# Mutating an antibody Fv against an S4-like RNA-binding protein

The target is an S4-like RNA-binding protein from Mycoplasmatota, possibly a single domain of it.

Target sequence: MNNVVLIDGNSITLGQFLKLTKIISTGGQAKFFIETNNIKINNNVVNGRNTKIFSGDVVWINNKAYFVKN

Starting Fv, numbered sequentially along each chain: VH: EVQLVESGGGLVQPGGSLRLSCAASGFSVSTHFVHWVRQAPGKGLEWVARILARLGKIRYADSVKGRFTISADTSKNTAYLQMNSLRAEDTAVYYCAKYNEEDLRPSSLVWGQGTLVTVSS VL: DIQMTQSPSSLSASVGDRVTITCRASQDINDDGINQLAWYQQKPGKAPKLLIYWADNLESGVPSRFSGSGSGTDFTLTISSLQPEDFATYYCQQAYDVPLTFGQGTKVEIK

The predicted pose of the binder on its target:
């Protein structure tokens, strides 16, 4: 319940995800956050704020899991 | 209070090696980037390398790639720059530095006092 | 890599003069409304000292005669009334991307 993230449509970007979850306040904070934190999407490498996250994905941020659903 | 103290500079012949140290206080070397920036005598500033130790994220300037190695000992809160195959053009004051941050974004650098490296026959 | 071009390389001025130093980035260094540019003052034998961050924000403890302006690629440092302690070399620096890059410096000398 607490680690489920509801998105509109099939996908969002990592930058949008970080804003949606209130981990960052503005899009401009995404770059430095991604550089300084351990982020994985279904064990795959992150390519920056434009990386796509799809419904059904698991996002890991510093050993916390987020379950993405639409 | 953030402080960075460089040491290990000295005179070395071309082809030689030196290891510089950056003792940090007021922040964790493990969770923050530490940079090396150098300044040749009478010249401008040149970024050399950075490390984020917890995640093993390292970048080098092209001018030093393959010759210099940045590392950290998180138990001593200290970063290092191992300089191999030194050349005359590596002669500089070497500063370590840390990002200042405003609103969770880099704004500028906080600097140490520097350590002089002279590469001369 | 982002090249930073600073002008002039040196200037001579008298106490009380208005001094203007320019810095141009080879690409836009604005990220989400913030210009990723800092200005430093450096005196011989000393590390650079921060004056201005994000193009126009005065660092705490820096005298108000220092100001920064500009956006995108073109930036200016202004000293409204030069003081004896302001004779130094000034550098701009972009913090947009690595490698971090600096202008070549502007040496401000006493006339």
């Amino acid at each position: 319940m607490n680690n489920v993230v509801l998105i509109d449509g099939n996908s969002i970007t990592l930058g949008q995800f970080l804003k949606l979850t209130k981990i960052i306040s503005t899009g401009g904070q995404a770059k430095f956050f991604i550089e300084t934190n351990n982020i994985k999407i279904n064990n795959n490498v992150v390519n920056g704020r434009n990386t796509k996250i799809f419904s059904g994905d698991v996002v890991w941020i510093n050993n916390k899991a987020y379950f993405v659903k639409n | 209070e953030v402080q960075l103290v460089e040491s290990g500079g000295g005179l070395v012949q071309p082809g030689g090696s030196l290891r510089l140290s950056c003792a940090a206080s007021g922040f964790s070397v493990s969770t923050h980037f530490v940079h090396w920036v150098r300044q040749a005598p009478g010249k401008g500033l040149e970024w050399v390398a950075r490390i984020l130790a917890r995640l093993g994220k390292i970048r080098y300037a092209d001018s030093v790639k393959g010759r210099f190695t940045i590392s950290a000992d998180t138990s001593k809160n200290t970063a290092y720059l191992q300089m191999n195959s030194l050349r005359a053009e590596d002669t500089a004051v070497y500063y370590c530095a840390k990002y200042n941050e405003e609103d969770l974004r880099p704004s500028s650098l906080v600097w140490g006092q520097g350590t002089l490296v002279t590469v001369s026959s | 890599d982002i090249q930073m071009t600073q002008s002039p390389s040196s200037l001579s001025a008298s106490v009380g003069d208005r001094v203007t130093i320019t810095c141009r980035a080879s690409q836009d260094i604005n990220d989400d409304g913030i210009n990723q540019l800092a200005w430093y003052q450096q005196k011989p034998g000393k590390a650079p000292k921060l004056l201005i961050y994000w193009a126009d924000n005065l660092e705490s403890g820096v005298p108000s005669r220092f100001s920064g302006s500009g956006s995108g690629t073109d930036f200016t440092l202004t000293i409204s009334s030069l003081q004896p302690e302001d004779f130094a070399t000034y550098y701009c620096q972009q913090a947009y991307d690595v490698p971090l890059t600096f202008g070549q410096g502007t040496k401000v000398e006493i006339k």

All structures and binding effects described here are computational predictions rather than measurements.

## The heavy-chain loops and the target helix

Design 1 introduces heavy L104G and P106E into the starting Fv, our first baseline, and is expected to hurt binding severely. In the baseline, these CDR-H3 residues rest against a target helix, heavy L104 on target Q29 and heavy P106 on target F32. The mutant cannot be placed reliably, so its contacts are unknown. A charge beside an aromatic ring and a more flexible loop are both plausible costs.

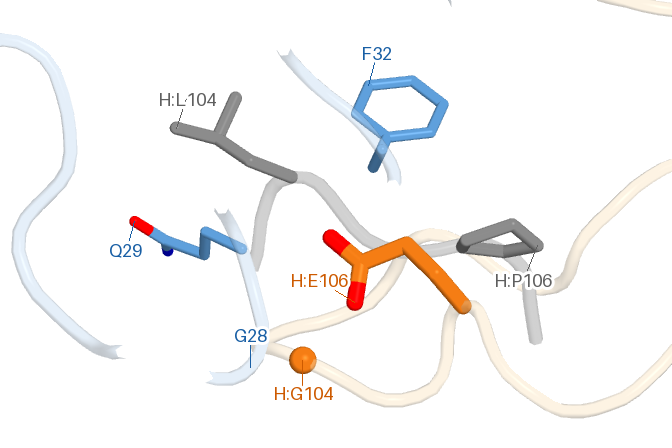
Heavy P106E and L104G near target G28, Q29 and F32, with old side chains gray, new ones orange and target residues blue. Here and below, any dashes link polar atoms that lie close in one sampled model; some don't hold up in repeat predictions, and the text doesn't count them.

Design 2 pairs heavy K57H with R105L, and it too is expected to hurt badly. Heavy K57, in CDR-H2, donates hydrogen bonds to the backbone of target I34 and E35, while heavy R105, in CDR-H3, bonds to the backbone of target G28 and lies along G28 and Q29. No dependable complex emerges for the mutant. Histidine may lack the reach of lysine, and leucine has no side-chain donor.

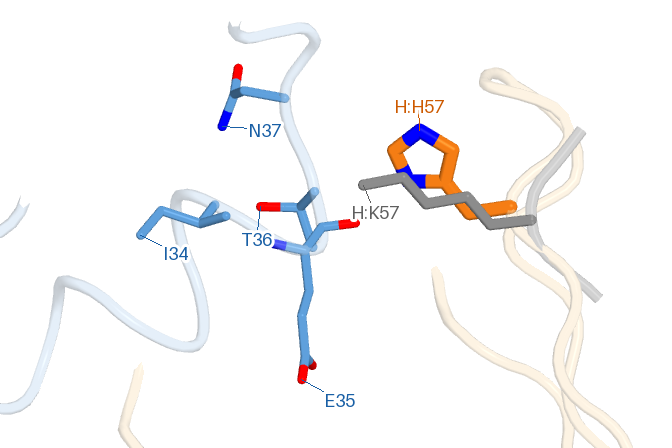
Heavy K57H beside target I34, E35, T36 and N37.

In design 3, heavy K57R and E102I are together expected to help. The arginine keeps the bonds to target I34 and E35 and also reaches the backbone of N37. Carbonyls at the end of a helix often lack partners, which suits a long, positive donor. Heavy position 102 has no steady target contact before or after, and heavy D103 loses its side-chain bond to target Q29. Neither mutation can be credited alone, and both enter the baseline.

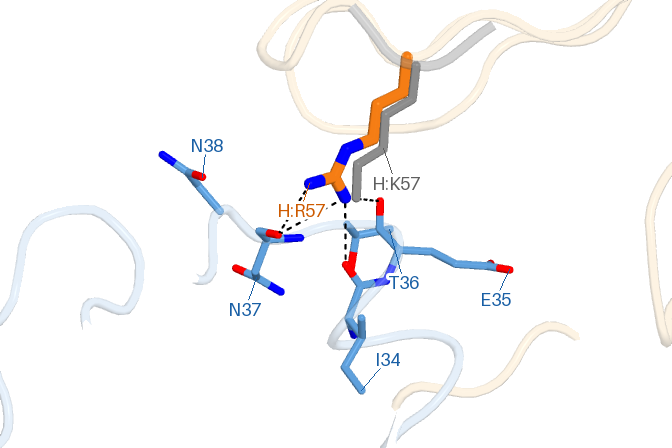
Heavy K57R beside target residues I34 through N38.

Heavy D103G and P106F make design 4, which is expected to hurt. The glycine preserves the backbone hydrogen bond to target Q29, and the new phenylalanine still touches target F32, now joined by heavy L104. However, heavy F33 and Y99 both lose that ring, and heavy F33 also loses target T36. The larger residue may displace its neighbors, although the glycine could contribute by loosening the loop.

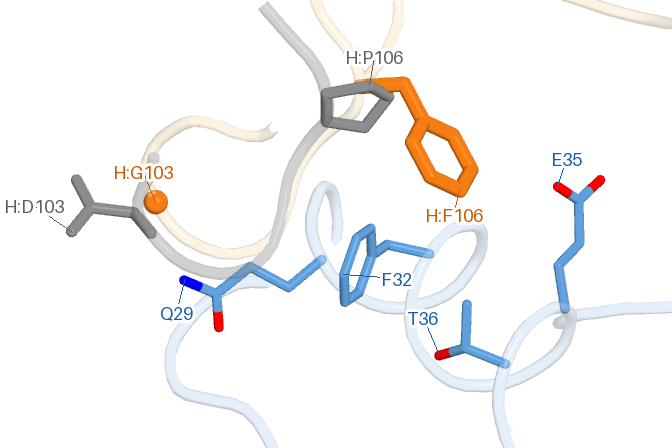
Heavy P106F and D103G with target Q29, F32, E35 and T36.

## The light-chain edge and the ends of the helix

Design 5, with light D31N and Y96F, is expected to leave binding about the same. In CDR-L1, position 31 trades its salt bridge with target R49 for contact and a hydrogen bond with the backbone of target G28. In CDR-L3, position 96 loses its backbone bond to target K31 and only grazes it. New interactions may compensate: light D97 pairs with target K31, and heavy R105 bonds to target T26 while leaving Q29. The baseline stays.

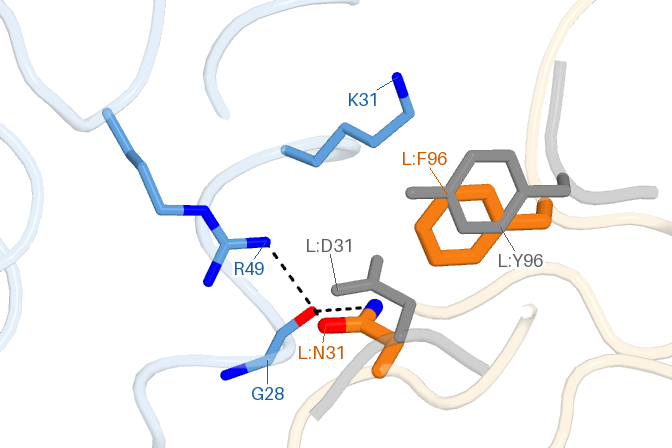
Light D31N and Y96F with target G28, K31 and R49.

Heavy R57L and E101D, in design 6, are expected to hurt greatly. Leucine cannot supply the hydrogen bonds that arginine makes to the backbone of target I34, E35 and N37. Aspartate shortens heavy E101, a CDR-H3 side chain that lies against target F32. With no trustworthy model of the complex, the causes remain inferences, but the result echoes design 2, which also removes the long donor at heavy 57.

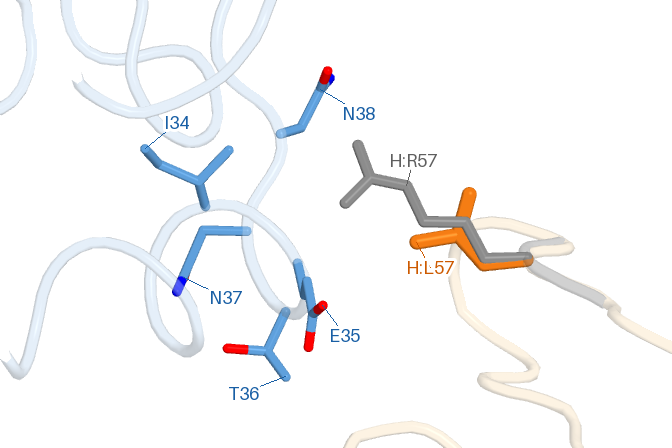
Heavy R57L, laid onto the earlier design's pose, beside target residues I34 through N38.

Design 7 combines heavy R57K with light D32F, for little expected change. Lysine now reaches the same target backbone as arginine, N37 included, so design 3's gain may not depend on arginine itself. Light F32 gives up the aspartate's hydrogen bond to target G28 but stays against G27 and G28 and adds contact with R49, perhaps an even trade. Elsewhere, heavy L55 leaves target T36 and light D97 nears target E35. Neither mutation is kept.

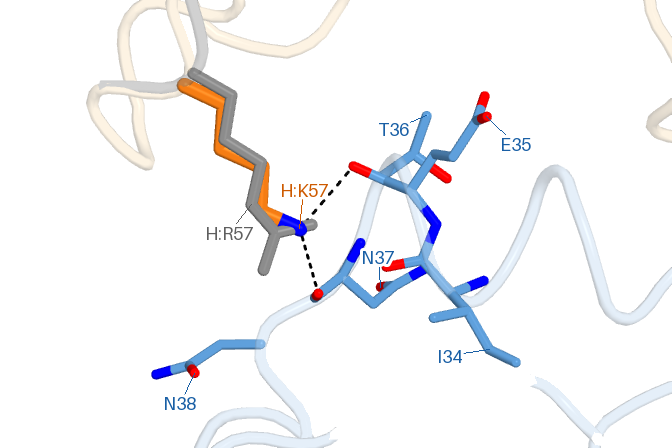
Heavy R57K beside target residues I34 through N38.

Light D31P and Y96L, in design 8, are likewise expected to be neutral and are not retained. Proline loses the salt bridge to target R49 and finds no steady partner, while leucine only brushes target K31. As in design 5, light D97 pairs with target K31 and heavy R105 shifts from target Q29 to T26. This edge seems to accept several arrangements, with the R49 salt bridge dispensable.

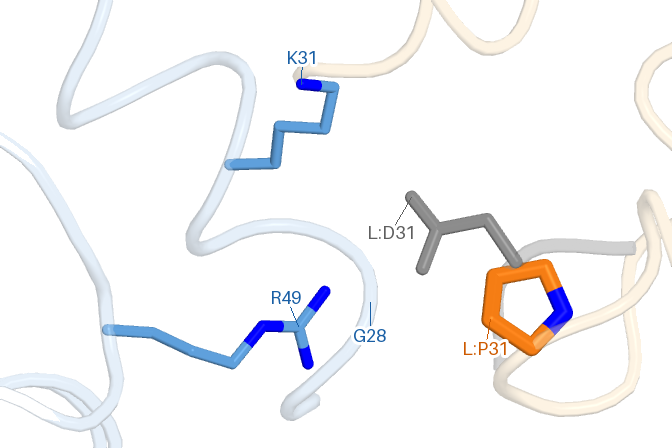
Light D31P with target G28, K31 and R49.

Design 9 introduces light I34E in CDR-L1 and A95V in CDR-L3, and the pair is expected to help. Neither position touches the target steadily, before or after. The only new feature is that light D97 sits near the similarly charged target E35, which should if anything be unfavorable. The contacts therefore do not explain the gain, though an effect on loop shape is possible. Both mutations join the baseline.

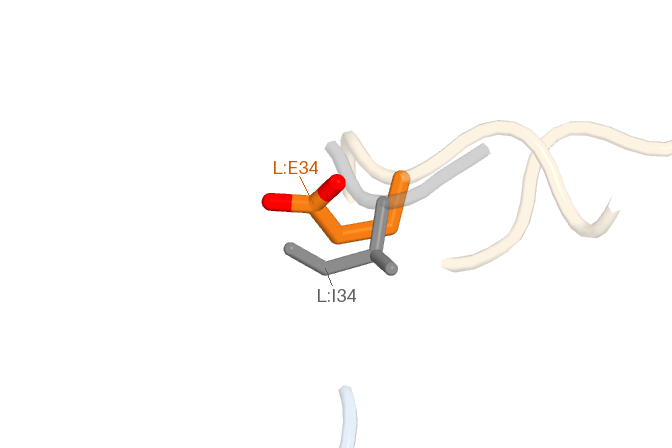
Light I34E, with no target residue close enough to be drawn.

## The side chains around target F32

For design 10, heavy Y99M with light D32T, the expectation is that binding is badly hurt. Heavy Y99 in CDR-H3 lies against target F32, whereas methionine makes no steady contact; heavy L104 meets the ring instead. Light T32 stays on target G28 but loses G27 and exchanges its bond to the G28 backbone for one to R49. Since design 7 tolerates losing that backbone bond, the missing tyrosine is the likelier cause.

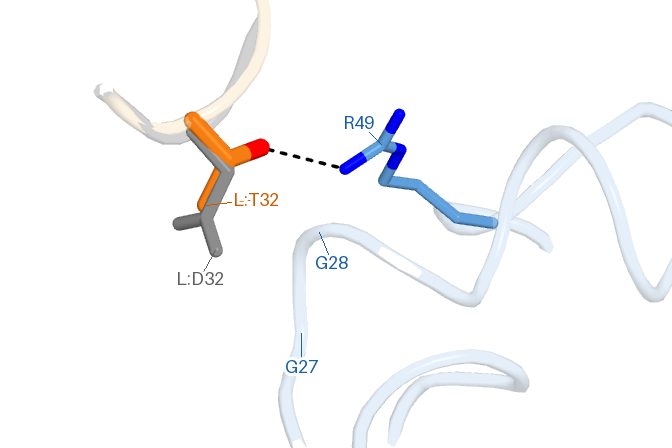
Light D32T with target G27, G28 and R49.

Design 11 carries heavy L104G and light E34V and is expected neither to help nor to hurt, so the baseline stands. Glycine retains only a faint touch on target Q29 and F32, and light 34 remains out of steady contact. The leucine thus seems dispensable, which points to heavy P106E as the main problem in design 1, albeit in a different background. The glutamate from design 9 does not appear essential either.

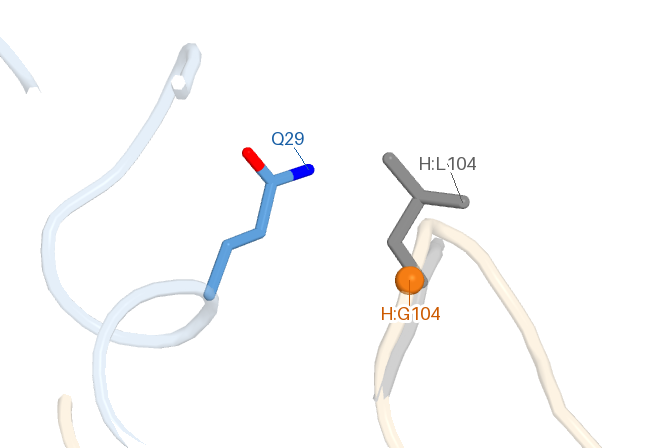
Heavy L104G beside target Q29.

Heavy F33L and R54N, in design 12, also make little expected difference and are left behind. Heavy F33, in CDR-H1, spans target F32, E35 and T36, while the smaller leucine reaches only T36. In CDR-H2, asparagine loses the arginine's hydrogen bond to the backbone of target T36. Neither the aromatic ring at heavy 33 nor that bond appears indispensable.

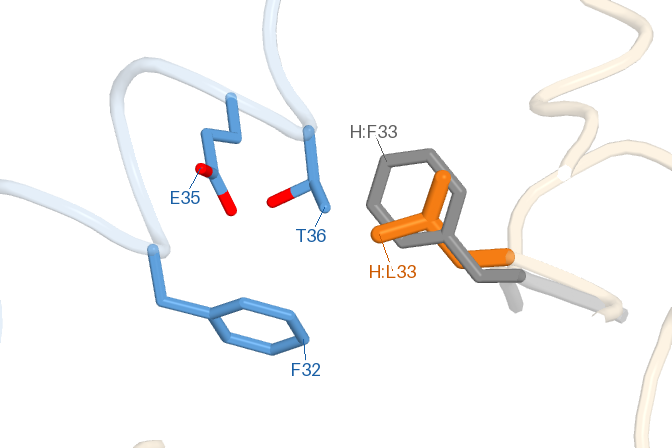
Heavy F33L with target F32, E35 and T36.

With heavy R50K and P106M, design 13 is expected to hurt substantially. In CDR-H2, lysine turns a marginal contact with target E35 into a salt bridge, and the methionine touches target K31 as well as F32. Yet heavy F33 and Y99 lose target F32, just as in design 4. The new contacts may be poor payment for disturbing the group around that ring.

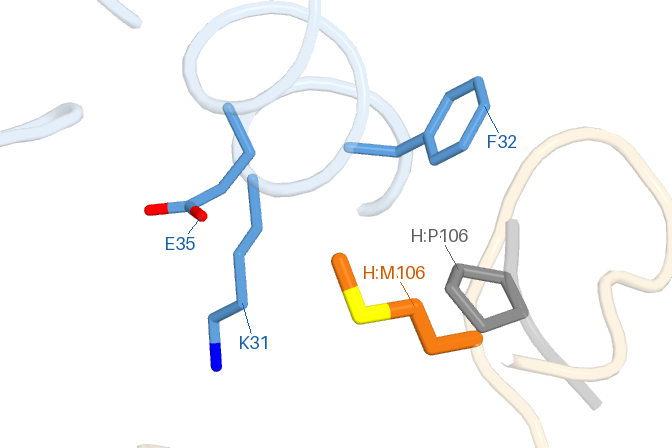
Heavy P106M with target K31, F32 and E35.

Design 14 joins heavy P106I to light Y96R and is also expected to hurt severely. Isoleucine keeps contact with target F32, arginine keeps the backbone bond to target K31, and light D97 gains a salt bridge to that lysine. Once more, heavy F33 and Y99 lose target F32. Hydrophobicity alone seems insufficient at heavy 106, where proline's compact ring may shape the loop and leave room for the tyrosine. The arginine's share cannot be separated.

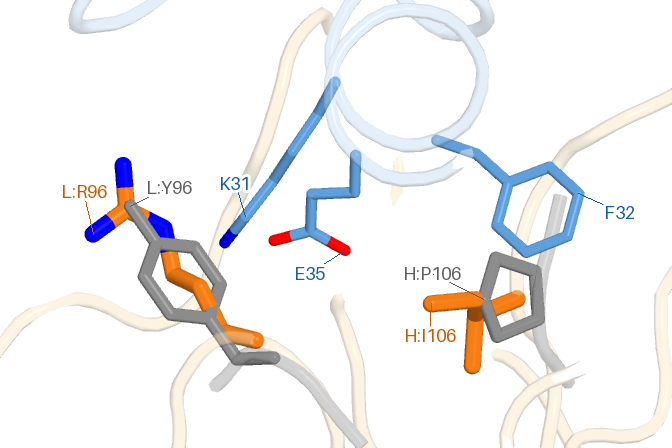
Heavy P106I and light Y96R with target K31, F32 and E35.

## The contacts flanking the helix

Heavy L55Q and L104F, in design 15, are expected to hurt a great deal. Heavy L55 in CDR-H2 covers target T36 and N37; glutamine keeps N37 and bonds to N38 but leaves T36, as does heavy R54. The phenylalanine only skims target Q29 and F32. Designs 7, 11 and 12 tolerate similar losses separately, so the cost may lie in their combination or in accommodating the new side chains.

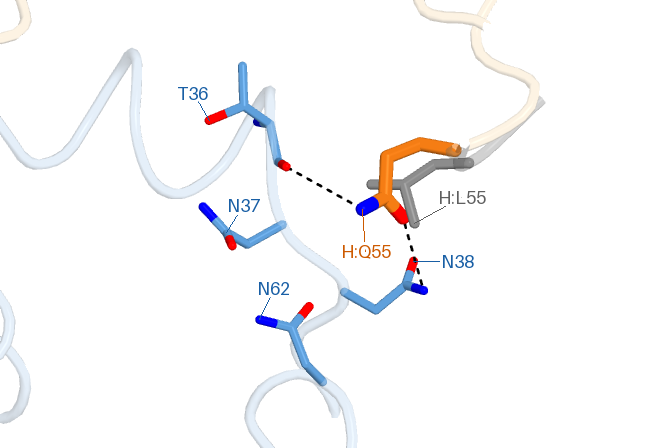
Heavy L55Q with target T36, N37, N38 and N62.

Design 16 tests heavy F33M with L52K, and a large loss of binding is expected. Methionine keeps target E35 and T36 but not F32. Lysine, in CDR-H2, still lies against target T36 and bonds to its backbone, while heavy R54 loses its own bond there. Given design 12's tolerance of a leucine at heavy 33, placing a charge in the nonpolar contact at heavy 52 is a reasonable suspect, though methionine may also fit poorly.

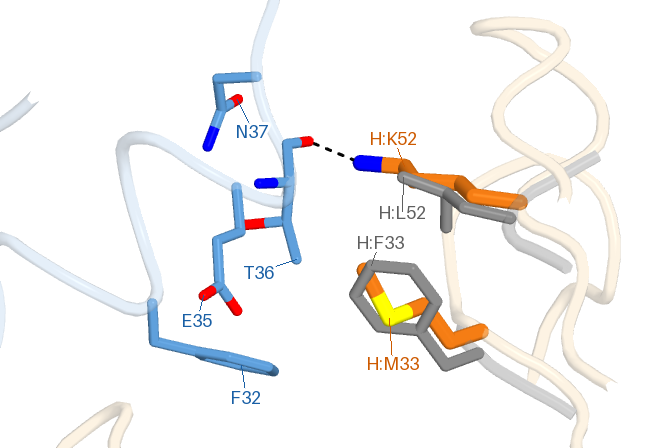
Heavy F33M and L52K with target F32, E35, T36 and N37.

In design 17, heavy R105T and light D32L are expected to hurt. Threonine loses the arginine's bond to the backbone of target G28 and hardly reaches G28 or Q29. Light L32 touches target G27 and R49 and bonds to G28 through its own backbone. Because design 7 accepts a hydrophobic residue at light 32, the shortened heavy 105 is the likelier cause, in keeping with design 2.

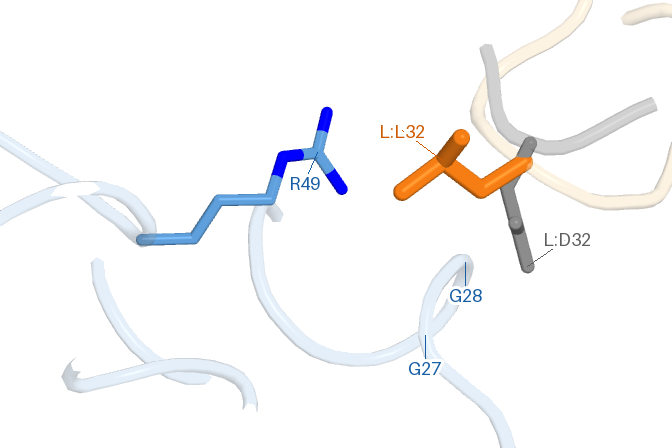
Light D32L with target G27, G28 and R49.

Heavy F33M and P106N form design 18, which is expected to hurt markedly. Methionine now touches only target E35, and asparagine makes just glancing contact with target F32 and E35. Heavy Y99 loses target F32 again, and the arrival of heavy L104 there does not appear to compensate. Even a small replacement for the proline accompanies this disruption, suggesting that its rigidity matters as well as its size.

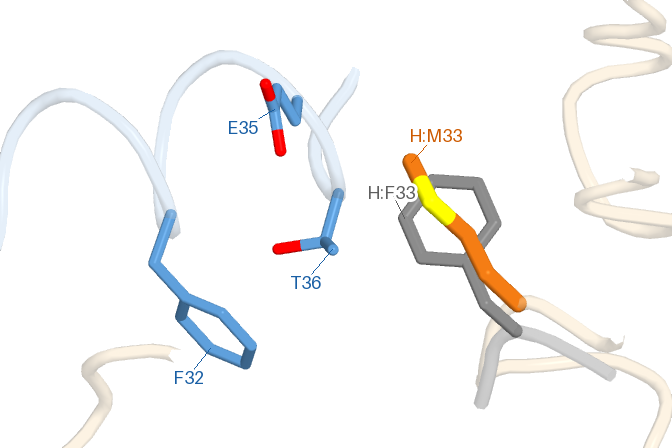
Heavy F33M with target F32, E35 and T36.

## What the target wants

The best design overall is design 9, which carries heavy K57R and E102I and light I34E and A95V. It is predicted to bind better than the starting Fv, with moderate confidence in the modelled interface.

Final Fv: VH: EVQLVESGGGLVQPGGSLRLSCAASGFSVSTHFVHWVRQAPGKGLEWVARILARLGRIRYADSVKGRFTISADTSKNTAYLQMNSLRAEDTAVYYCAKYNEIDLRPSSLVWGQGTLVTVSS VL: DIQMTQSPSSLSASVGDRVTITCRASQDINDDGENQLAWYQQKPGKAPKLLIYWADNLESGVPSRFSGSGSGTDFTLTISSLQPEDFATYYCQQVYDVPLTFGQGTKVEIK

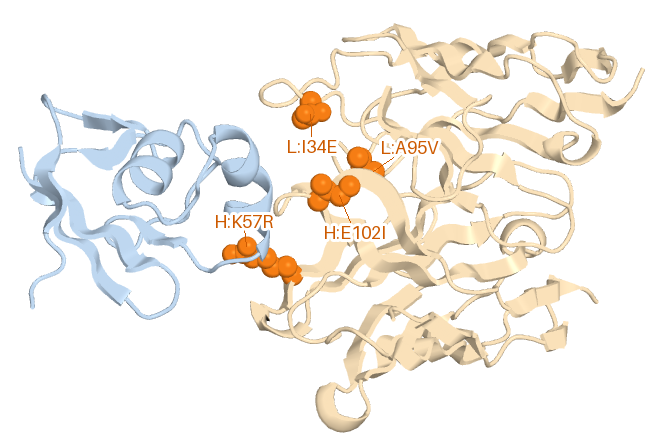
The whole final complex, with the target pale blue, the binder pale orange and side chains that differ from the start as orange spheres.

The predictions favor a binder that encloses target F32 and offers hydrogen bonds to the backbone at both ends of its helix. Because every design changes a pair of residues, the preferences at single positions are inferences.

Around target F32, the models favor a proline at heavy 106 and a tyrosine at heavy 99, with heavy E101 alongside. Every design that replaces the proline is expected to hurt, and wherever a complex can be modelled, the tyrosine loses the ring. At the ends of the helix, they favor long, positive donors: arginine or lysine at heavy 57 for the backbone of target I34, E35 and N37, and arginine at heavy 105 near target G28. Over target T36 and N37, they favor leucines at heavy 52 and 55, with phenylalanine or leucine at heavy 33.

Light 31, 32 and 96 and heavy 54 each accept some substitutions, and heavy 104 accepts glycine. Positions without steady target contact deserve attention too, since they account for the predicted gain in design 9. The predictions argue against shortening the donors at heavy 57 and 105, making the leucines over target T36 polar, or gaining a salt bridge at the expense of the fit around target F32.